User: The target is the PX domain of autophagy-related protein 20 from Gibberella zeae.

Target sequence: YENPKLSILITDAGKSIESGGRYIVYTIKTGDLEVRRRYSEFASLRDALTRLHPTLIVPPIPEKHTMADYAANPTNAKQDQQIIDLRKRMLAVFLNRCRRMEEIRTDGVWWRFFDPNASWS

Starting nanobody, numbered sequentially along the chain: QVQLQESGGGLVQAGGSLRLSCAASGYISGTYARGWYRQAPGKEREFVAAIFPLDVTKYADSVKGRFTISRDNAKNTVYLQMNSLKPEDTAVYYCAAGLGVYRSEIKYWGQGTQVTVSS

This is the structural model for those sequences.
Amino acid sequence: YENPKLSILITDAGKSIESGGRYIVYTIKTGDLEVRRRYSEFASLRDALTRLHPTLIVPPIPEKHTMADYAANPTNAKQDQQIIDLRKRMLAVFLNRCRRMEEIRTDGVWWRFFDPNASWS
Amino acid sequence: QVQLQESGGGLVQAGGSLRLSCAASGYISGTYARGWYRQAPGKEREFVAAIFPLDVTKYADSVKGRFTISRDNAKNTVYLQMNSLKPEDTAVYYCAAGLGVYRSEIKYWGQGTQVTVSS
């Protein structure tokens, strides 16, 4: 789906200030909706979509990385940032592939993911 | 606390058009779906159309190509333009708002407006 108004951007990715850096938080923007989500919330979304649409091939998400993956090698900041940037791009691809599926974009679980005030489990 | 009020129903000849409106009083989350359902006598309430954020729409197969859902966020109002009406479109039309299009996901219902299509 090539309409720029429907494109989903991940405009930022970095360690969560609220958690003292315990996880990476992604800032997601689509139209006038903006929300911050962590990796486990993307995984929960994919699991929900797969469960609700068993005949649909839901796009993959990147493999889970914990903060221990970043800290276990006290690498230079450039290497950690490359990993964060790659995962940011892969998660944006996942969201944009999902939005092109009518079954997904007409499912309320999809839009709850973009609601900053909704509980997400 | 949110009230939905339908208007625009009435009697129309087959092939004619009507436009239904649904004004909401109070706050509805911007991520809610807004939509229309209908119920003919002796039948269960059925889905007609819904509009989601970013103007994503869904229609029942029986109305696709004839009905158009739209909204005006400034007026907190959703519209259903019904063209090429058929006698089988005769029903009470209810507007709805909720987390999705399944009835268990609907949080607010309107009181309904009668649409009658004569042959």

Model: All structures here are computed models, and the binding outcomes are predicted from them rather than measured.

User: How does the nanobody edit F52->Y look for binding?

Model: Very poor; predicted binding deteriorates sharply. In CDR2, F52 rests against the target's T106 and W111, but with tyrosine the binder has no reliable placement. The added hydroxyl may be hard to accommodate there.

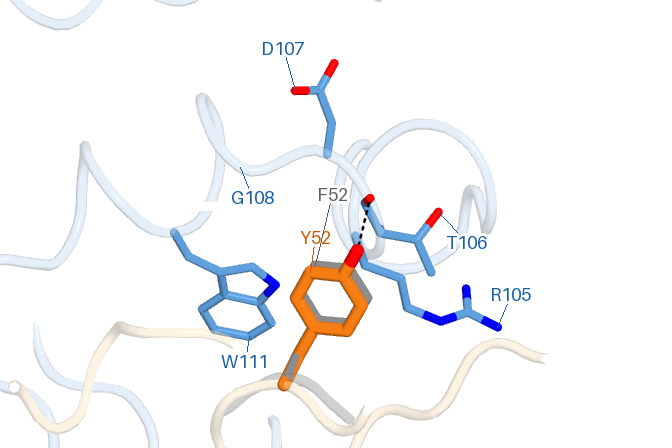
F52->Y, with the old side chain gray, the new one orange, and target residues including T106 and W111 blue. Dashes in these pictures mark polar contacts in a single prediction; the text goes by what most predictions agree on, which may be fewer bonds.

User: Say whether V56->Q hurts or helps binding.

Model: It hurts, according to the prediction. V56 in CDR2 touches the target's R105 and W111, whereas the glutamine candidate finds no convincing binding position. A polar amide may be a poor substitute for valine beside the tryptophan ring.

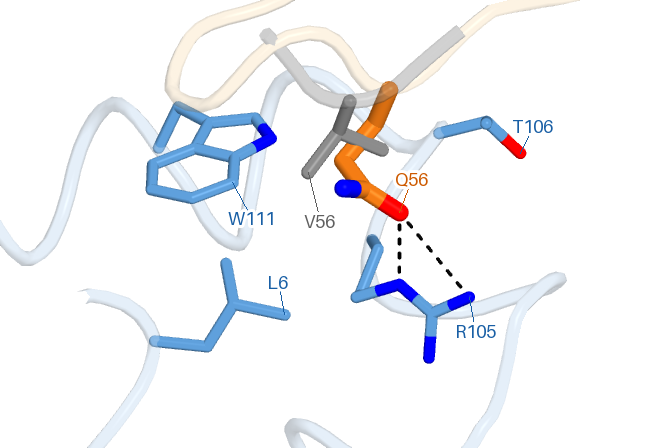
V56->Q beside target residues L6, R105, T106 and W111.

User: What is your verdict on P53->M: a help, a hindrance, or neither?

Model: A predicted help, making this the best design so far. Methionine keeps this CDR2 position's contact with target W111 and also reaches L33, plausibly burying more nonpolar surface. The binder's Y32 now meets target W111 and R112 and hydrogen-bonds to D115, while binder T31 lets go of D115 and binder L99 leaves R112.

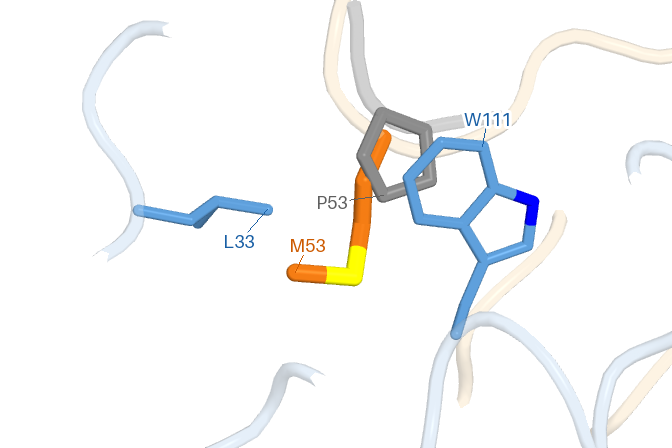
P53->M beside target residues L33 and W111.

User: Would M53->L/V56->W be worth keeping?

Model: Not especially; predicted binding barely changes. Leucine touches target L33 and W111 as methionine does. Tryptophan retains valine's contacts with target R105 and W111 and adds E102 and T106, while binder E105 hydrogen-bonds to the backbone of target G108. The broader contact brings no evident benefit, so M53 and V56 stay.

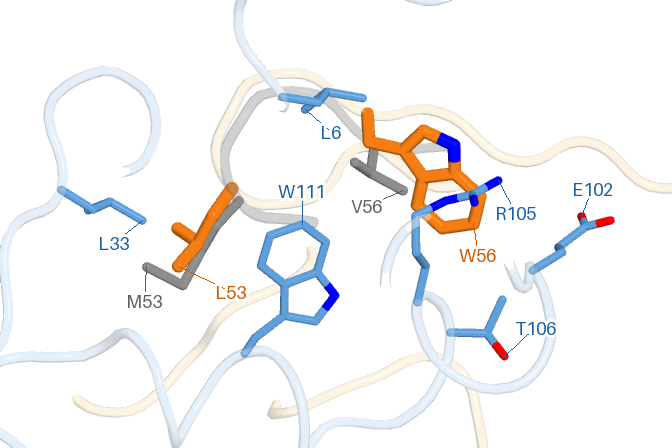
M53->L/V56->W among target residues L33, E102, R105, T106 and W111.

User: Tell me whether the Y32->S candidate gains or loses affinity.

Model: It loses a great deal of predicted affinity. Y32 in CDR1 lies against target W111, R112 and D115 and hydrogen-bonds to the last. Serine, probably too short to reach, makes no lasting contact, and new contacts from the binder's S29 and T31 do not compensate.

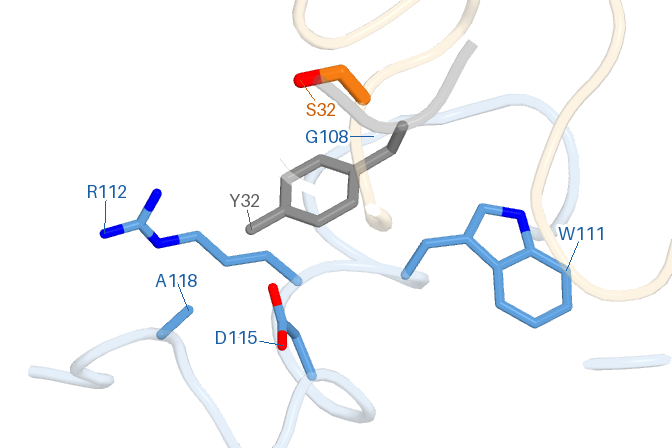
Y32->S near target residues W111, R112 and D115.

User: How does K58->N look for binding?

Model: Unremarkable, with predicted binding about the same, so K58 stays. Both residues touch target T106 from CDR2, and asparagine adds a hydrogen bond to target E102. Binder V101 gains a backbone hydrogen bond with T106, but binder L54 leaves W111 and V56 trades target R105 for L6. These changes may offset each other.

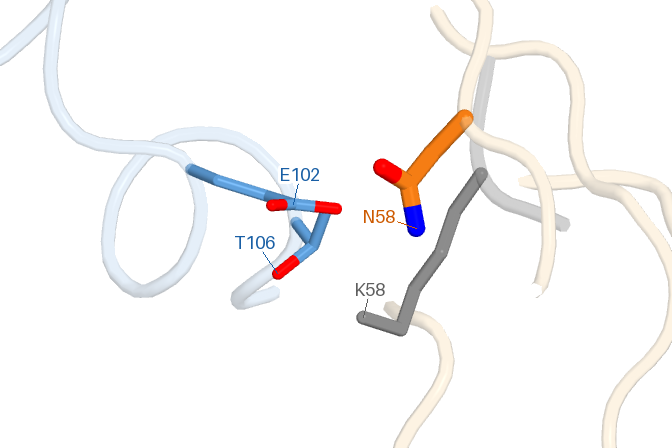
K58->N beside target residues E102 and T106.

User: Does F52->L hurt or help binding?

Model: Neither, in the prediction, and F52 is retained. Leucine covers the same target residues, T106 and W111, suggesting that a suitably sized hydrophobic group can serve without being aromatic. In CDR3, L99, V101 and Y102 pick up contacts with target G108, T106 and D107, respectively.

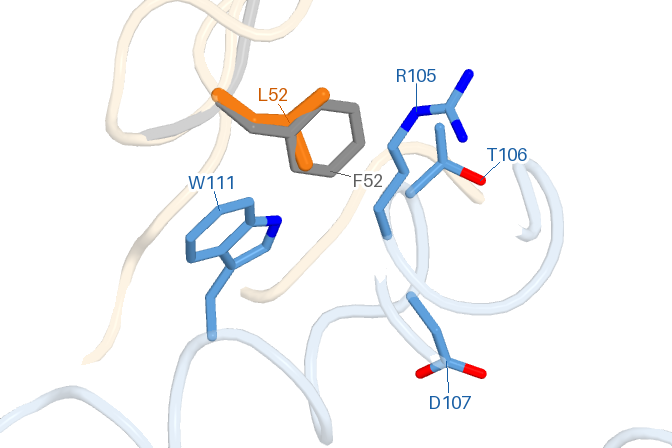
F52->L beside target residues R105, T106, D107 and W111.

User: Is L99->P/Y102->R a help, a hindrance, or neither?

Model: A large help to predicted binding, and both CDR3 edits join M53 in the best design so far. Y102 has no stable partner, whereas arginine lies against the target's L52 and forms a salt bridge with its D107. Binder position 99 only grazes target G108 before and after. The charge pairing is a plausible cause, but proline may also stiffen the loop, and neither edit is tested alone.

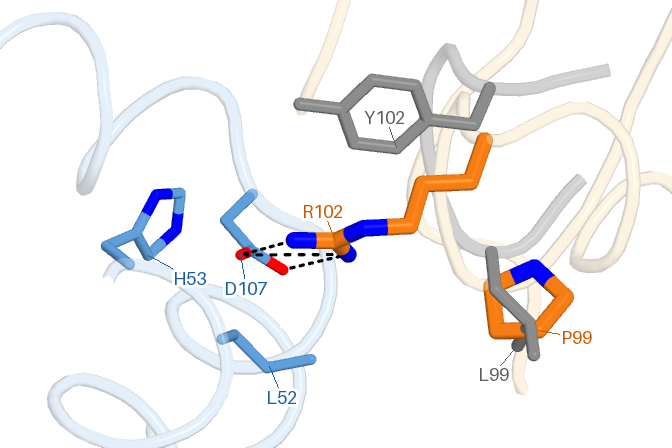
L99->P/Y102->R with target residues L52, H53 and D107.

User: If K58->S were adopted, would it be worth keeping?

Model: No, predicted binding declines steeply. Serine still touches target T106, but binder Y32 loses its hold on W111, R112 and D115, while the binder's T31, V56 and R102 gain contacts. Since asparagine is tolerated in an earlier candidate, lost charge alone is an unlikely explanation, and the local contacts offer no other.

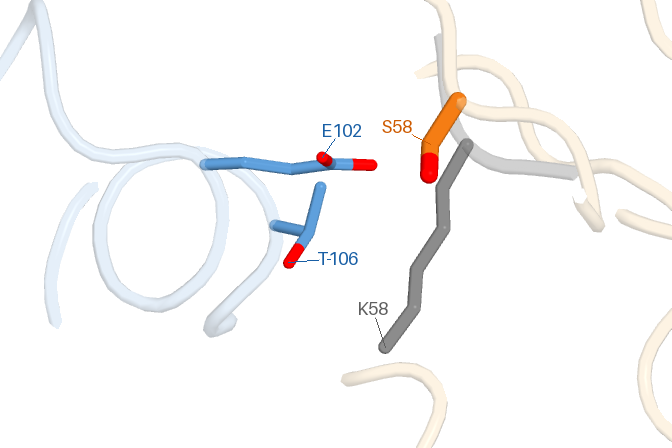
K58->S beside target residues E102 and T106.

User: Does the F52->T candidate gain or lose affinity?

Model: It loses heavily in predicted affinity. The phenyl ring's contacts with target T106 and W111 give way to an uncertain placement of the binder. Threonine is probably too small and polar to fill that space.

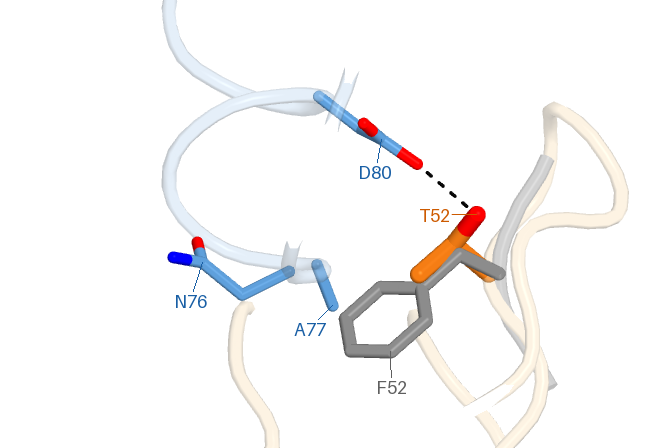
F52->T, with the old binder overlaid on the new pose, near target residues N76, A77 and D80.

User: How does Y32->F look for binding?

Model: Very poor; modelled binding deteriorates greatly. The ring still meets target W111, R112 and D115, but the hydrogen bond to D115 disappears. Only a hydroxyl is removed, which points to that bond as important in this arrangement of CDR1.

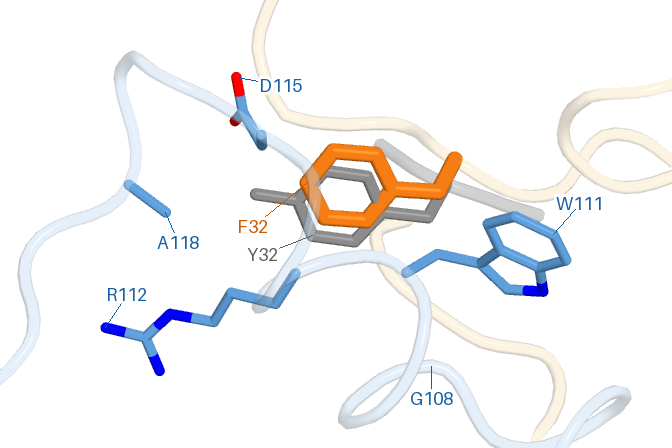
Y32->F near target residues W111, R112 and D115.

User: Say whether V101->L hurts or helps.

Model: Neither; expected binding is about the same, and valine stays. V101 in CDR3 only brushes target T106, and leucine finds no steady partner, so there seems to be little at stake for this side chain.

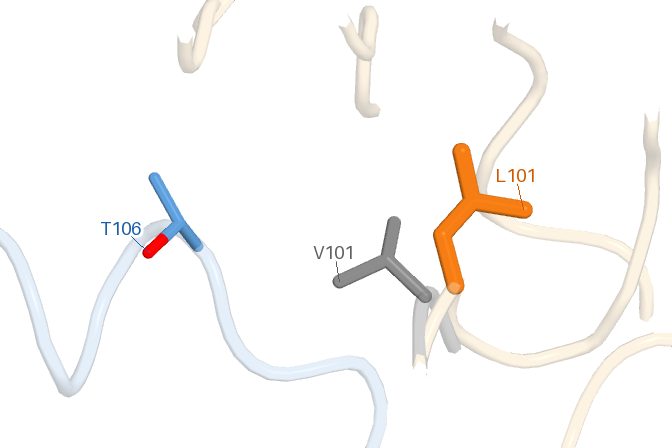
V101->L near target residue T106.

User: Could you give me your verdict on F52->W?

Model: A major hindrance to predicted binding. Tryptophan still contacts target T106 and W111, but the binder shifts, perhaps to make room for the larger ring. Its Y32 disengages, while its S29 and T31 hydrogen-bond to target D115.

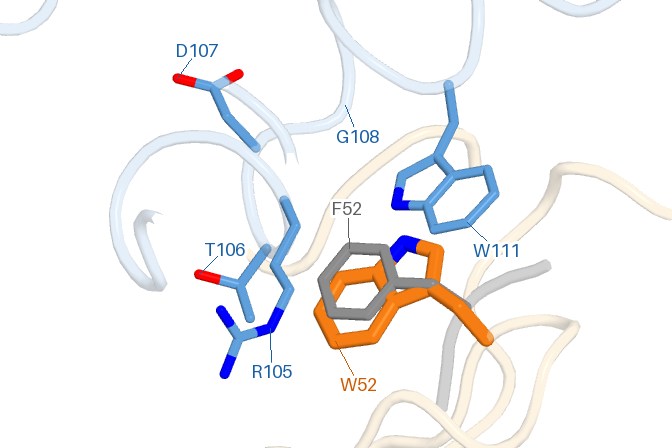
F52->W among target residues R105, T106, D107, G108 and W111.

User: Would M53->G/V56->A be worth adopting?

Model: No, computed binding declines sharply. Glycine loses target L33 and scarcely reaches W111, while alanine keeps target R105 but loses W111. Binder Y32 also gives way to S29 and T31 at the interface. Reduced nonpolar cover over W111 is a likely cause, though the two edits cannot be separated.

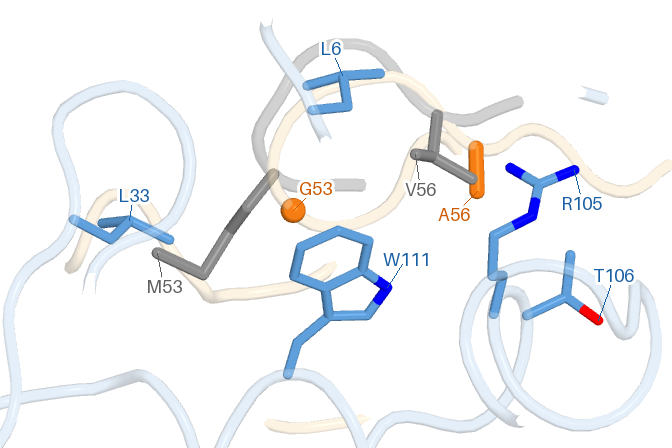
M53->G/V56->A among target residues L6, L33, R105, T106 and W111.

User: Tell me whether Y32->F/K58->N gains or loses affinity.

Model: It loses much of its predicted affinity. F32 again keeps the ring contacts without the hydrogen bond to target D115. N58 touches target E102 as well as T106, binder R102 adds hydrogen bonds to target H53 and the L52 backbone, and binder L54 leaves W111. Given its effect alone, Y32->F probably suffices to explain the loss.

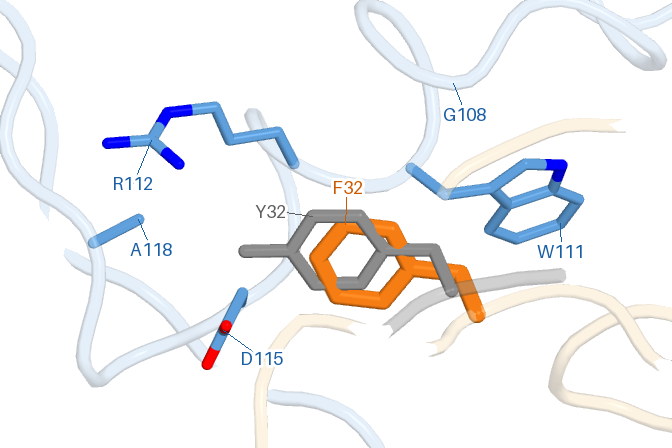
The Y32->F edit of this pair, near target residues W111, R112 and D115.

User: How does V101->D look for binding?

Model: Unremarkable; predicted binding hardly moves, so the edit is left out. Aspartate skims target T106 just as valine does. Binder F52 gains target D107, and binder L54 loses target L6. Tolerance of both leucine and a charged residue suggests that position 101 is peripheral.

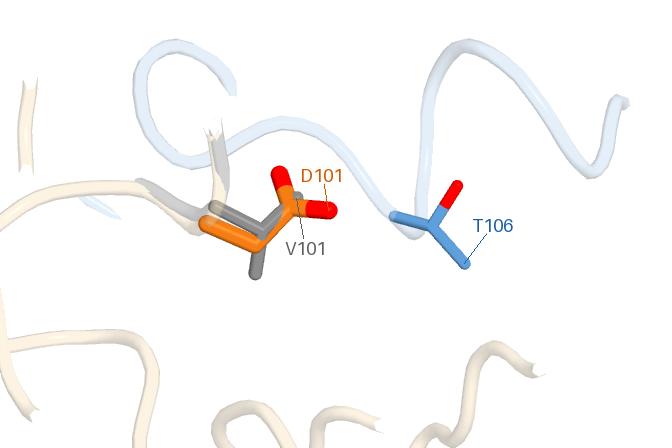
V101->D near target residue T106.

User: Does M53->P hurt or help?

Model: It helps predicted binding, and this becomes the best design so far. Restoring proline keeps target W111 but gives up L33. Binder Y32 withdraws, and S29 and T31 hydrogen-bond to target D115 instead. The preference between methionine and proline thus reverses once L99->P/Y102->R is present. The contacts do not reveal why, but the loops appear to influence each other.

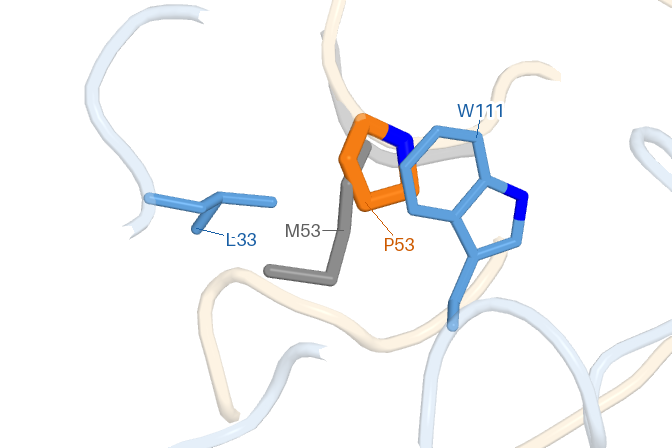
M53->P beside target residues L33 and W111.

User: Is P53->F a help, a hindrance, or neither?

Model: A hindrance in the prediction, so proline stays. Phenylalanine reaches target L33 as well as W111, while neighboring binder L54 exchanges target T30 for K5. The bulky ring may displace L54, and reaching L33 is evidently no guarantee of improvement.

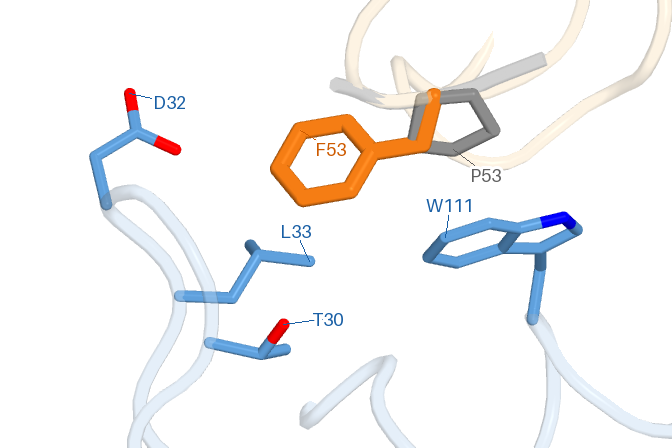
P53->F among target residues T30, D32, L33 and W111.

User: Which design is best overall, and what does this target want from a binder?

Model: The best is the starting nanobody with L99->P/Y102->R. It is predicted to bind far better than the start, with a confidently modelled interface.

Final sequence: QVQLQESGGGLVQAGGSLRLSCAASGYISGTYARGWYRQAPGKEREFVAAIFPLDVTKYADSVKGRFTISRDNAKNTVYLQMNSLKPEDTAVYYCAAGPGVRRSEIKYWGQGTQVTVSS

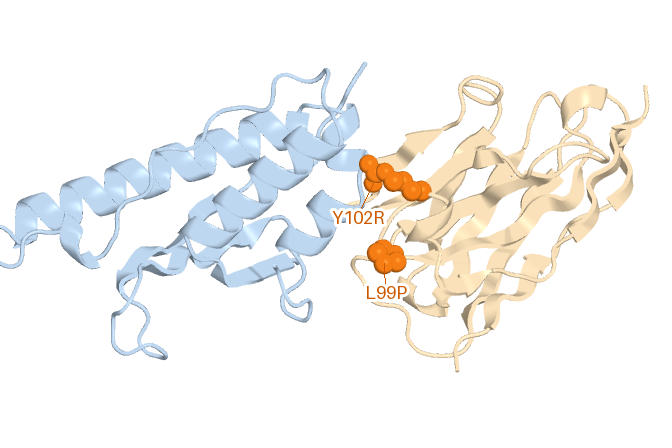
The whole final complex, with the target pale blue, the binder pale orange, and side chains that differ from the start as orange spheres.

The predictions favor a hydrophobic CDR2 cluster of F52, P53, L54 and V56 around target W111, with L54 also covering target L6 and T30. Binder position 52 needs a moderately large nonpolar group: phenylalanine or leucine suits it, while tyrosine, threonine and tryptophan do not. Proline is preferred at 53 alongside the final CDR3. Glutamine at 56 and shrinking 53 and 56 together are both disfavored. At 58, beside target T106, lysine serves and asparagine can be tolerated, but serine is best avoided.

They also favor hydrogen bonds from CDR1 to target D115. The hydroxyl-bearing S29 and T31 supply these in the final design, where T31 also bonds to target R112. In the best designs carrying M53, Y32 takes the D115 role, and replacing it with serine or phenylalanine is costly.

In CDR3, the predictions favor P99 together with a positively charged R102. In the final model, the P99 backbone hydrogen-bonds to target R112, and R102 forms a salt bridge with target D107, although the binder's like-charged E105 lies close to that aspartate. Binder position 101 shows little preference among the residues tried.